Side-chain edits in a minibinder against an Erwiniaceae toxin

The target is a toxin from Erwiniaceae, possibly a single domain of it: MPTSAIGQGQEVLRCLPPESHWRILLVYLLEKHFGLELNDTPFCSESVILQHIEAGITLADAINFNIEKYELVRVDISSKAYSESEIFLTAADILKASRATGLTQRNLS

The starting binder has 70 residues: RRHLSRRMLRRLLAYMYRYMYYQGKSEEDWRAYARDWLSDYPDEIEELIEEVAPEMRVEMAARAAARAAQ

Backbone model:
């Protein structure tokens, strides 16, 4: 071998701007849990995403505010949710979305 | 009609405080918005506002100090 080219593949994903990270997760979470597209929400505006990031707001809190304000209905459970534990997203939901979209840990699939 | 726990109400109030603060709105604007938005919780909202406001003032001051240090 001569040498080795050390293939430091890259962690290009670590270079994504924070707003792109938010956009990827929002697209996934909105479709998965509510059957919505990003354009159905204020987050279609990148400036809205940036405002949330600057304010230090977590993604879960941002989505949960919209669930409450617009009375969003989950499409991924068998009945209409009536309690906060059934309708709001948790940090675990955000972590699962990060794995499913490839933003945090690579897949096992 | 959903019924929210006190914990969730506090999180939503804090969310709105942060968002409005960075949009340049005053705490008075936040109090008015909170009362209107959560008017379904009249017995709880005033106590929660008075608990949350001072915590958020501390948080915003800390964030501002951190940004000034960049």
């Amino acid at each position: 071998m001569p040498t080795s080219a050390i293939g430091q593949g890259q962690e290009v994903l670590r270079c994504l701007p924070p707003e792109s990270h938010w956009r990827i997760l929002l697209v996934y979470l909105l479709e998965k849990h509510f059957g919505l597209e990003l354009n159905d929400t204020p987050f279609c505006s990148e400036s809205v995403i940036l405002q949330h990031i600057e304010a230090g707001i977590t993604l879960a809190d941002a989505i949960n505010f919209n669930i409450e304000k617009y009375e969003l209905v989950r499409v991924d459970i068998s009945s209409k949710a009536y309690s906060e534990s059934e309708i709001f997203l948790t940090a675990a939901d955000i972590l699962k979305a990060s794995r499913a979209t490839g933003l945090t840990q690579r897949n096992l699939s | 009609r959903r019924h929210l726990s006190r914990r969730m109400l506090r999180r939503l109030l804090a969310y709105m405080y942060r968002y409005m603060y960075y949009q340049g709105k005053s705490e008075e604007d936040w109090r008015a918005y909170a009362r209107d938005w959560l008017s379904d919780y009249p017995d709880e909202i005033e106590e929660l506002i008075e608990e949350v406001a001072p915590e958020m003032r501390v948080e915003m001051a800390a964030r501002a100090a951190a940004r000034a240090a960049q």

The site is largely helical. Binder helix 1 lies across target His52, Ile57, Asp61 and Phe65, helix 2 also meets target Phe65, and the binder's N-terminal loop reaches target Glu68, Glu84, Ile87 and Phe88. All structures and outcomes here come from computation, not from measurement. Each variant is built on and compared with the incumbent, the best design so far.

Met8Arg + Tyr19Phe alters two helix 1 residues: Met8 rests on target Phe88, while Tyr19 lies against target His52 and Ile57 and hydrogen-bonds to Gln51. Predicted affinity falls, and the binder cannot be placed reliably. A charge beside an aromatic ring or the missing hydroxyl could be responsible.

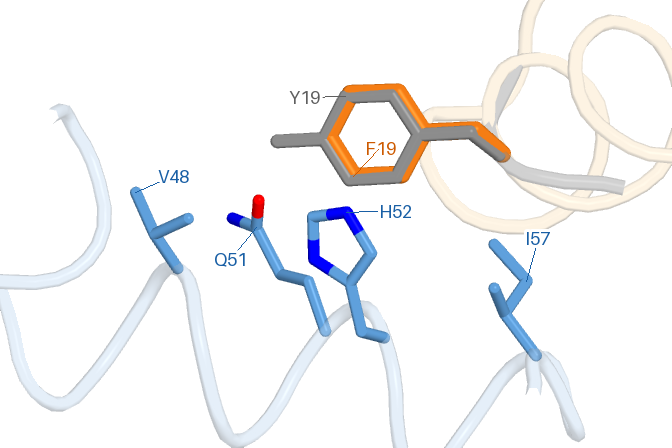
Tyr19Phe, with the old side chain in gray, the new one in orange, and target residues including Gln51, His52 and Ile57 in blue. The close-ups each come from a single predicted structure, whose polar contacts are dashed; the description keeps to bonds found in a majority of the models.

Leu12Met + Tyr19Leu changes the same tyrosine and a helix 1 leucine that touches target Phe65 and Glu68. The modelled interface improves, and this variant becomes the incumbent. Met12 additionally reaches target Phe88, while Leu19 keeps target His52 and Ile57 without the hydrogen bond. Methionine's longer, flexible chain may bridge the aromatic rings, although neither edit is tested alone.

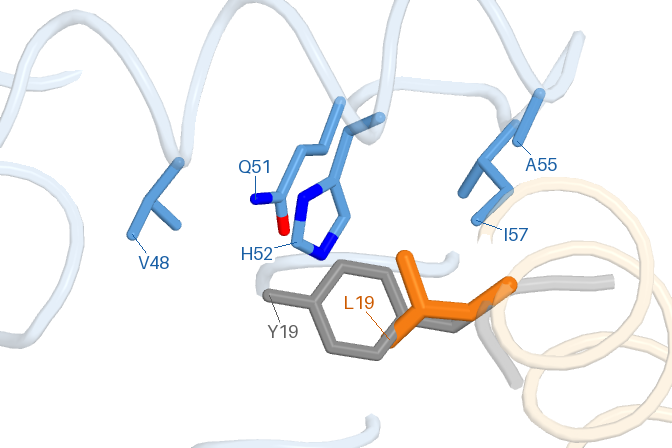
Tyr19Leu beside target Gln51, His52 and Ile57.

Leu4Asn + Tyr15Ser replaces a loop leucine touching target Glu68 and Phe88, and a helix 1 tyrosine that hydrogen-bonds to target His52 and contacts Ile57, Asp61, Ala62 and Phe65. Predicted affinity falls sharply. No dependable binding arrangement emerges, probably because small polar groups cannot cover these partly hydrophobic surfaces.

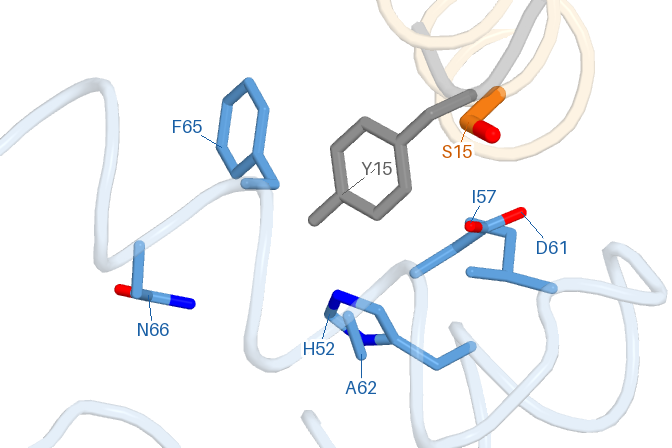
Tyr15Ser among target His52, Ile57, Asp61 and Phe65.

Arg2Asn shortens a loop residue that forms a salt bridge with target Glu68, hydrogen-bonds to the Ile67 backbone and touches Glu71 and Ile87. The edit is predicted to diminish binding. Asn2 retains only target Ile87, apparently lacking the reach and charge to hold the other partners.

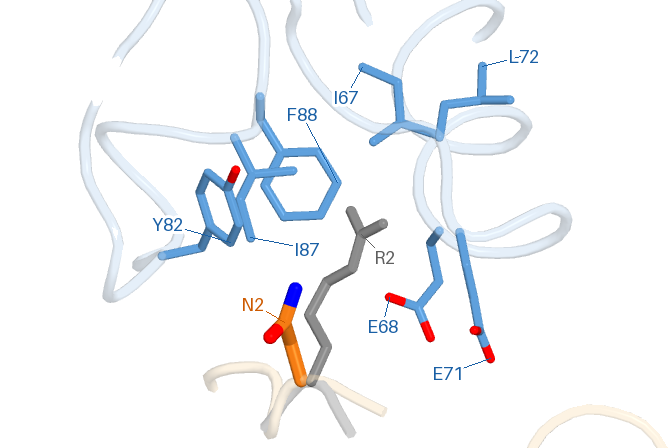
Arg2Asn with target Ile67, Glu68, Glu71 and Ile87.

Trp37Phe changes a helix 2 ring that sits on target Phe65. The modelled interface improves greatly, and the edit is carried forward. Phe37 contacts target Phe65, Glu68 and Lys69, and binder Tyr33 now meets Phe65 too. The smaller hydrophobic ring may let helix 2 settle more closely.

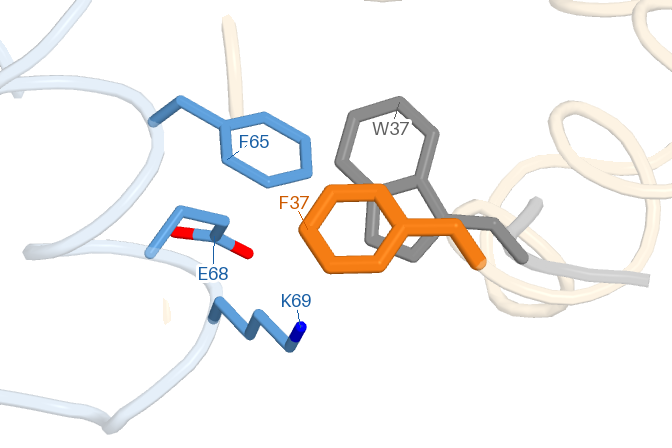
Trp37Phe against target Phe65, Glu68 and Lys69.

Ser5Asn + Tyr33Phe edits that helix 2 tyrosine and a loop serine whose backbone and side chain both hydrogen-bond to target Glu84. Predicted affinity falls steeply. Phe33 stays on target Phe65, but Asn5 has no stable partner, and binder Arg2 loses target Ile67, Glu68 and Ile87. This suggests that serine anchors the loop, though the edits are not separated.

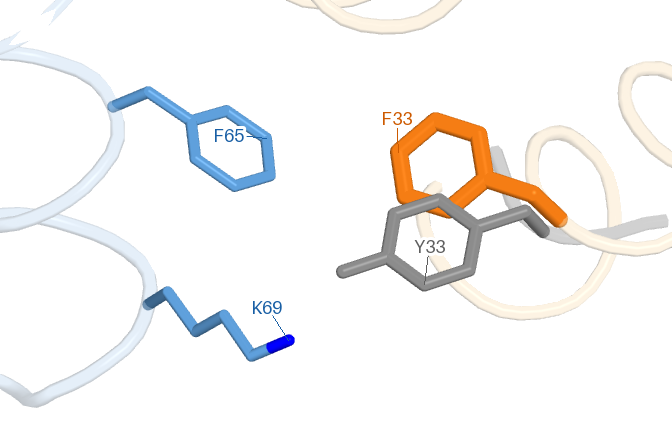
Tyr33Phe near target Phe65 and Lys69.

Arg7Pro replaces a residue early in helix 1 that only grazes target Glu84. Predicted affinity is essentially unchanged, and the incumbent stays. Pro7 makes no lasting contact, and binder Tyr33 leaves target Phe65. The arginine probably contributes little, and helices often tolerate proline in their first turn.

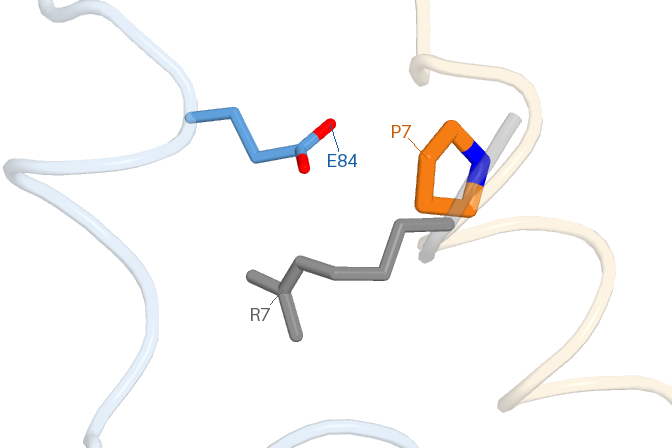
Arg7Pro near target Glu84.

Arg2Lys + Ser5Thr + Met12Arg + Tyr15Phe alters the loop's links to target Ile67, Glu68 and Glu84, along with two helix 1 residues on target Phe65. The modelled interface deteriorates severely, leaving the binder's position uncertain. A charge between target Phe65 and Phe88 and the loss of the hydroxyl that bonds to His52 are both plausible causes.

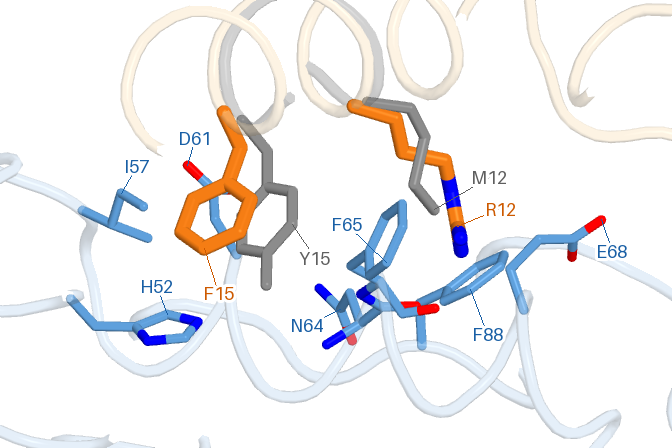
Tyr15Phe and Met12Arg, overlaid on the earlier design's pose, with target His52, Phe65, Glu68 and Phe88.

Arg1Lys + Leu19Phe + Tyr33Arg + Phe37His changes the unengaged first residue, the leucine on target His52 and Ile57, and both helix 2 rings on target Phe65. The combination is predicted to diminish binding greatly. Lys1 brushes target Glu71 and Phe19 keeps the leucine's partners, but His37 loses target Glu68 and Arg33 approaches target Lys69. Repulsion between those positive charges may contribute.

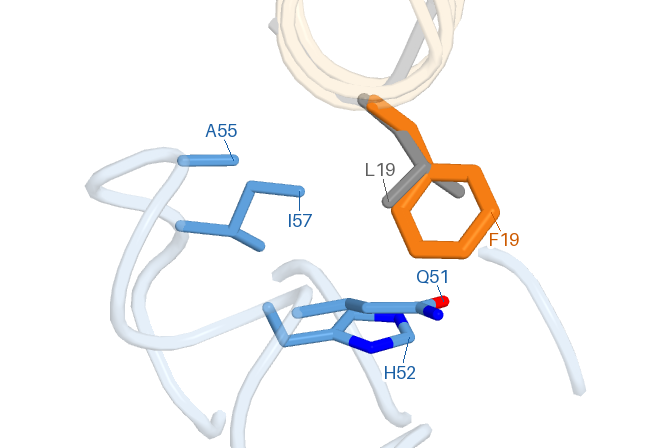
Leu19Phe beside target His52, Ala55 and Ile57.

Arg2Phe + Glu51Gln replaces the arginine that engages target Ile67, Glu68 and Ile87, and a binder helix 3 glutamate with no regular partner. Predicted affinity rises, and both edits enter the incumbent. Phe2 lies against target Tyr82, Ser83, Glu84, Ile87 and Phe88, binder Arg1 gains target Glu71, and binder Gln51 remains unengaged. Broad aromatic packing probably outweighs the lost polar bonds, although the ring is not tested alone.

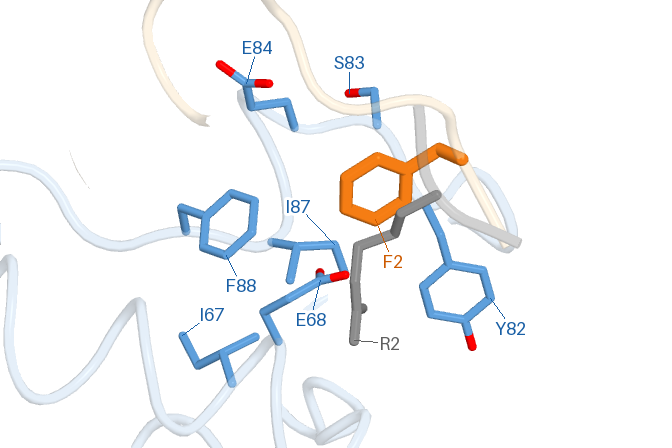
Arg2Phe among target Tyr82, Ser83, Glu84, Ile87 and Phe88.

In Arg18Trp + Tyr22Gly, both on helix 1, the original arginine touches target Ile57, while the tyrosine covers target Gln51, Glu54 and Ala55 and hydrogen-bonds to Glu54. The modelled interface deteriorates markedly. Trp18 adds target Gln51, His52 and Ala55, but Gly22 holds nothing, and binder Arg1, Met12 and Tyr15 lose target Glu71, Phe65 and Asp61, respectively. Glycine may loosen the helix, or the bulky tryptophan may displace it.

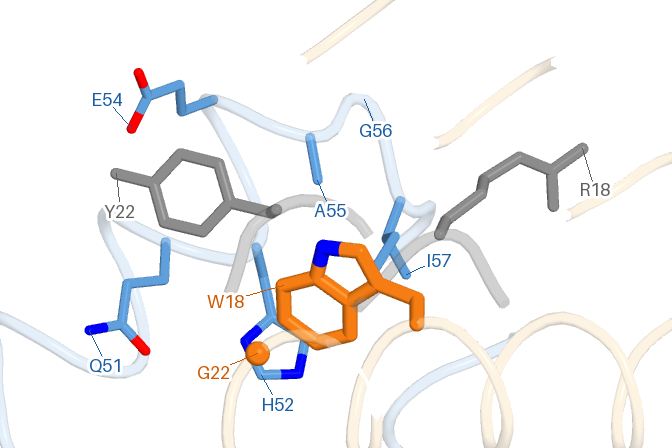
Arg18Trp and Tyr22Gly with target Gln51, His52, Glu54, Ala55 and Ile57.

Phe2Leu + Ser5Lys + Phe37Gln + Arg63Pro replaces the rings on target Phe88 and Phe65, the serine on target Glu84, and a helix 3 arginine bonded to the backbone of target Glu54. Predicted affinity falls far below the incumbent's. Leu2 keeps only target Ile87, Lys5 touches target Glu84 without hydrogen bonds, Gln37 trades its packing for a hydrogen bond to target Lys69, and Pro63 disengages. The losses probably accumulate.

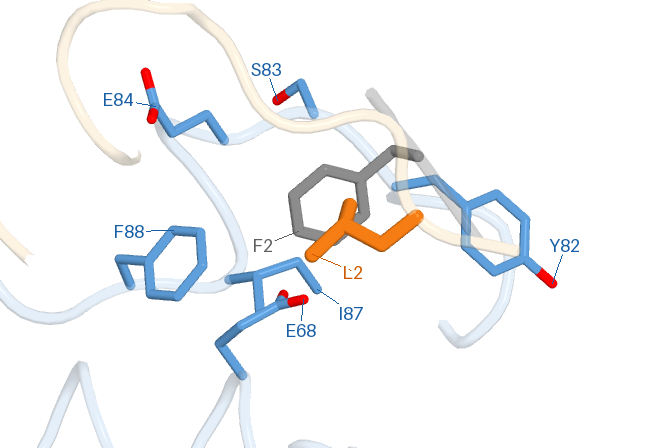
Phe2Leu with target Tyr82, Ile87 and Phe88.

Tyr15Met + Tyr33Arg removes two rings from target Phe65, the first also hydrogen-bonded to target His52. The pair is predicted to diminish binding severely, and no convincing complex forms in the model. Either lost aromatic packing or a positive charge near target Lys69 could explain this.

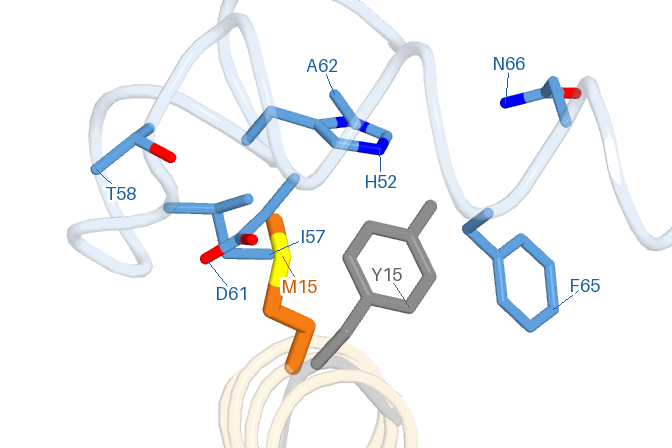
Tyr15Met, overlaid on the earlier design's pose, with target His52, Ile57, Asp61 and Phe65.

Tyr15Met alone isolates the tyrosine that spans target His52 and Phe65. Predicted affinity falls sharply. Met15 still touches target Ile57, Asp61, Ala62 and Phe65 but loses His52 entirely, and binder Arg18 leaves target Ile57. Hydrophobic bulk alone therefore seems insufficient where a rigid ring can also deliver a hydrogen bond.

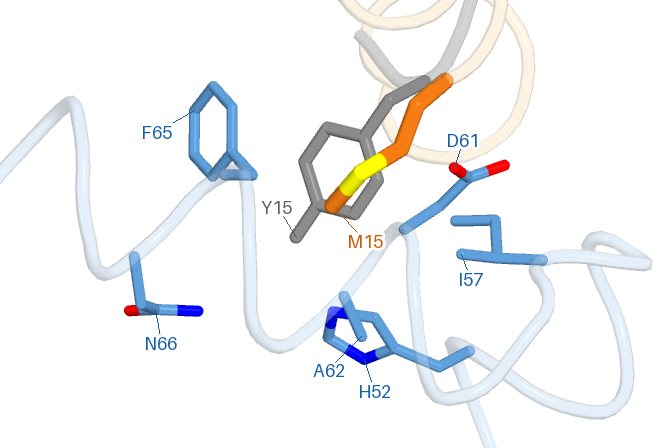
Tyr15Met among target His52, Ile57, Ala62 and Phe65.

Ser5Tyr changes only the loop serine that hydrogen-bonds to target Glu84. The modelled interface deteriorates greatly, with no trustworthy placement of the binder. Tyrosine also has a hydroxyl, but probably holds it too far from the backbone to reproduce serine's compact grip on the carboxylate.

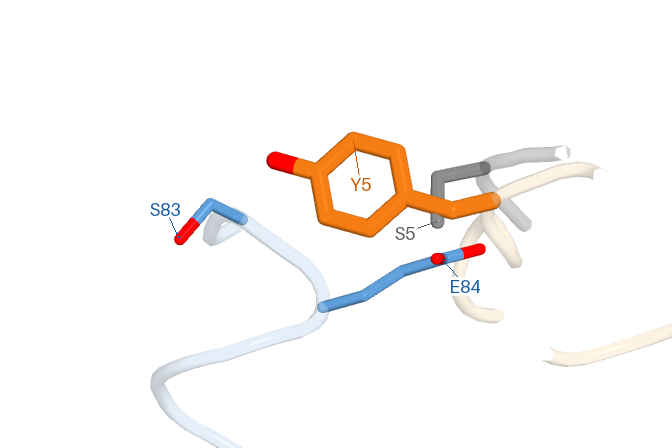
Ser5Tyr beside target Ser83 and Glu84.

Phe2Tyr + Tyr21Met + Ala64Lys + Arg67Lys edits the ring on target Ile87 and Phe88, two unengaged residues in binder helices 1 and 3, and a helix 3 arginine bonded to the backbone of target Glu54. The set is predicted to boost binding, and all four edits are retained. Tyr2 hydrogen-bonds to target Glu68 and keeps Ser83, Ile87 and Phe88, giving up Tyr82 and Glu84. Binder Met21 and Lys64 stay unengaged, Lys67 only skims target Glu54, and binder Arg63 loses its bond there. The new hydroxyl is a plausible but unisolated source of the gain.

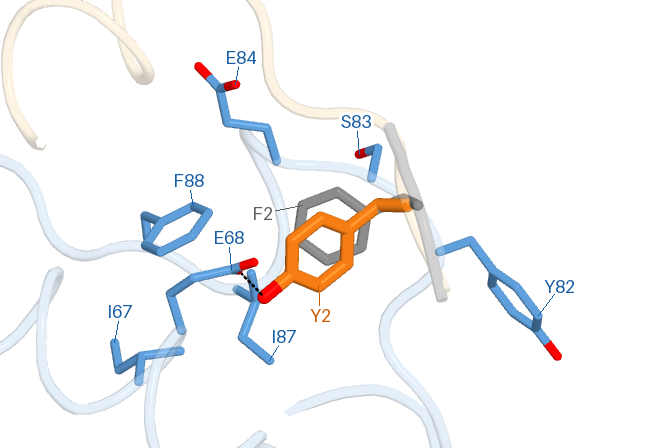
Phe2Tyr with target Glu68, Ser83, Ile87 and Phe88.

Met12Pro + Tyr15Phe changes the methionine on target Phe65, Glu68 and Phe88 and the tyrosine bonded to target His52. Predicted affinity falls heavily, and the binding geometry is unresolved. Proline may distort helix 1, while phenylalanine cannot supply the hydrogen bond.

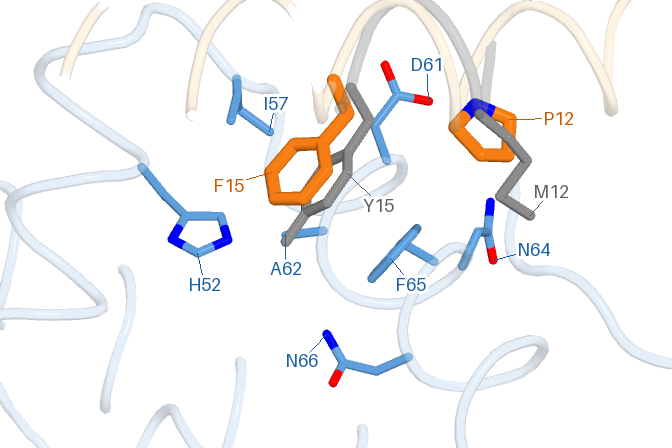
Tyr15Phe and Met12Pro, overlaid on the earlier design's pose, with target His52, Asp61 and Phe65.

Tyr33Gly + Phe37Leu replaces both helix 2 rings on target Phe65. The modelled interface deteriorates. Gly33 loses contact, while Leu37 keeps target Phe65 and Lys69 but not Glu68. The smaller residues likely cover this patch less fully, and glycine may also weaken the helix.

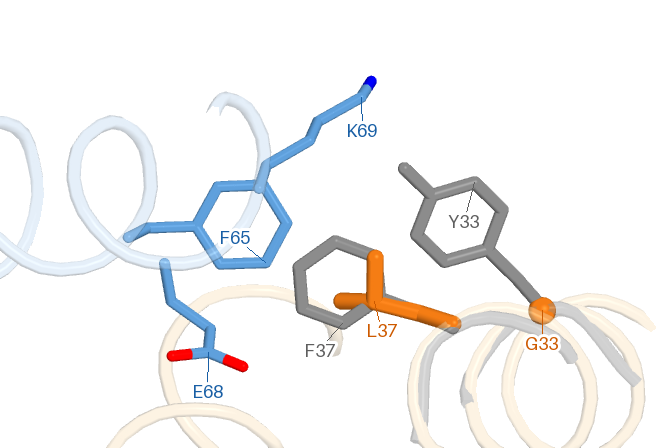
Phe37Leu and Tyr33Gly against target Phe65, Glu68 and Lys69.

Tyr15Met + Tyr22His + Phe37Leu + Lys67Gln alters the tyrosine on target His52, the tyrosine on target Gln51, Glu54 and Ala55, the phenylalanine on target Phe65, and the lysine near target Glu54. The variant is predicted to diminish binding greatly. His22 keeps its partners and hydrogen-bonds to target Glu54, but Met15 loses target His52, Leu37 loses target Glu68, and Gln67 disengages. Binder Tyr2 and Met12 also shed contacts. Given its effect alone, Tyr15Met may account for much of the decline.

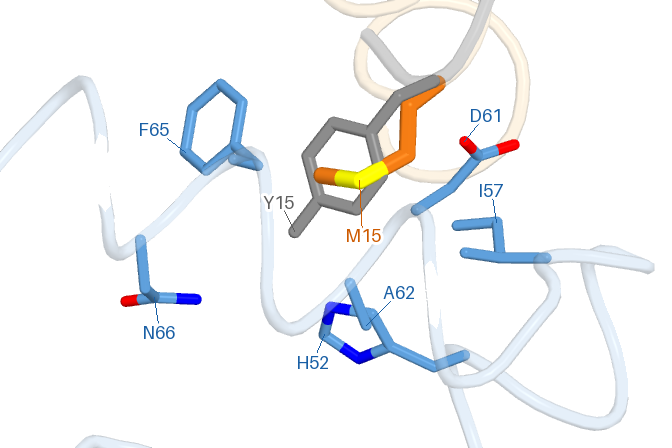
Tyr15Met with target His52, Ile57, Asp61 and Phe65.

The best design overall carries Arg2Tyr + Leu12Met + Tyr19Leu + Tyr21Met + Trp37Phe + Glu51Gln + Ala64Lys + Arg67Lys. Its interface is modelled with confidence, and its predicted affinity is far above that of the start.

Its sequence is: RYHLSRRMLRRMLAYMYRLMMYQGKSEEDWRAYARDFLSDYPDEIEELIEQVAPEMRVEMAARKAAKAAQ

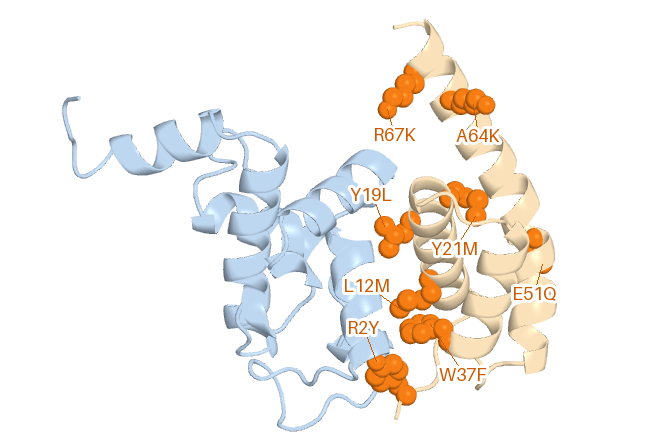
The final complex, with the target in pale blue, the binder in pale orange, and side chains that differ from the start as orange spheres.

The predictions favor hydrophobic coverage of target Ile57, Phe65 and Phe88, secured by well-placed hydrogen bonds. Single edits give the clearest support to binder Tyr15, which bonds to target His52, to the small Ser5 on target Glu84, and to phenylalanine over tryptophan at binder position 37. Combined edits suggest an aromatic residue at binder position 2, perhaps best a tyrosine reaching target Glu68, along with methionine at 12, leucine at 19 and rings at 22 and 33. The salt bridge from binder Arg11 to target Asp61 persists but is untested, and the retained edits at binder positions 21, 51, 64 and 67 have no clear explanation in the contacts. The predictions disfavor replacing Tyr15, enlarging Ser5 or placing a short side chain at position 2. Less certainly, they also disfavor arginine at binder positions 8, 12 or 33, proline at 12, glycine at 22 or 33, and polar side chains at 37.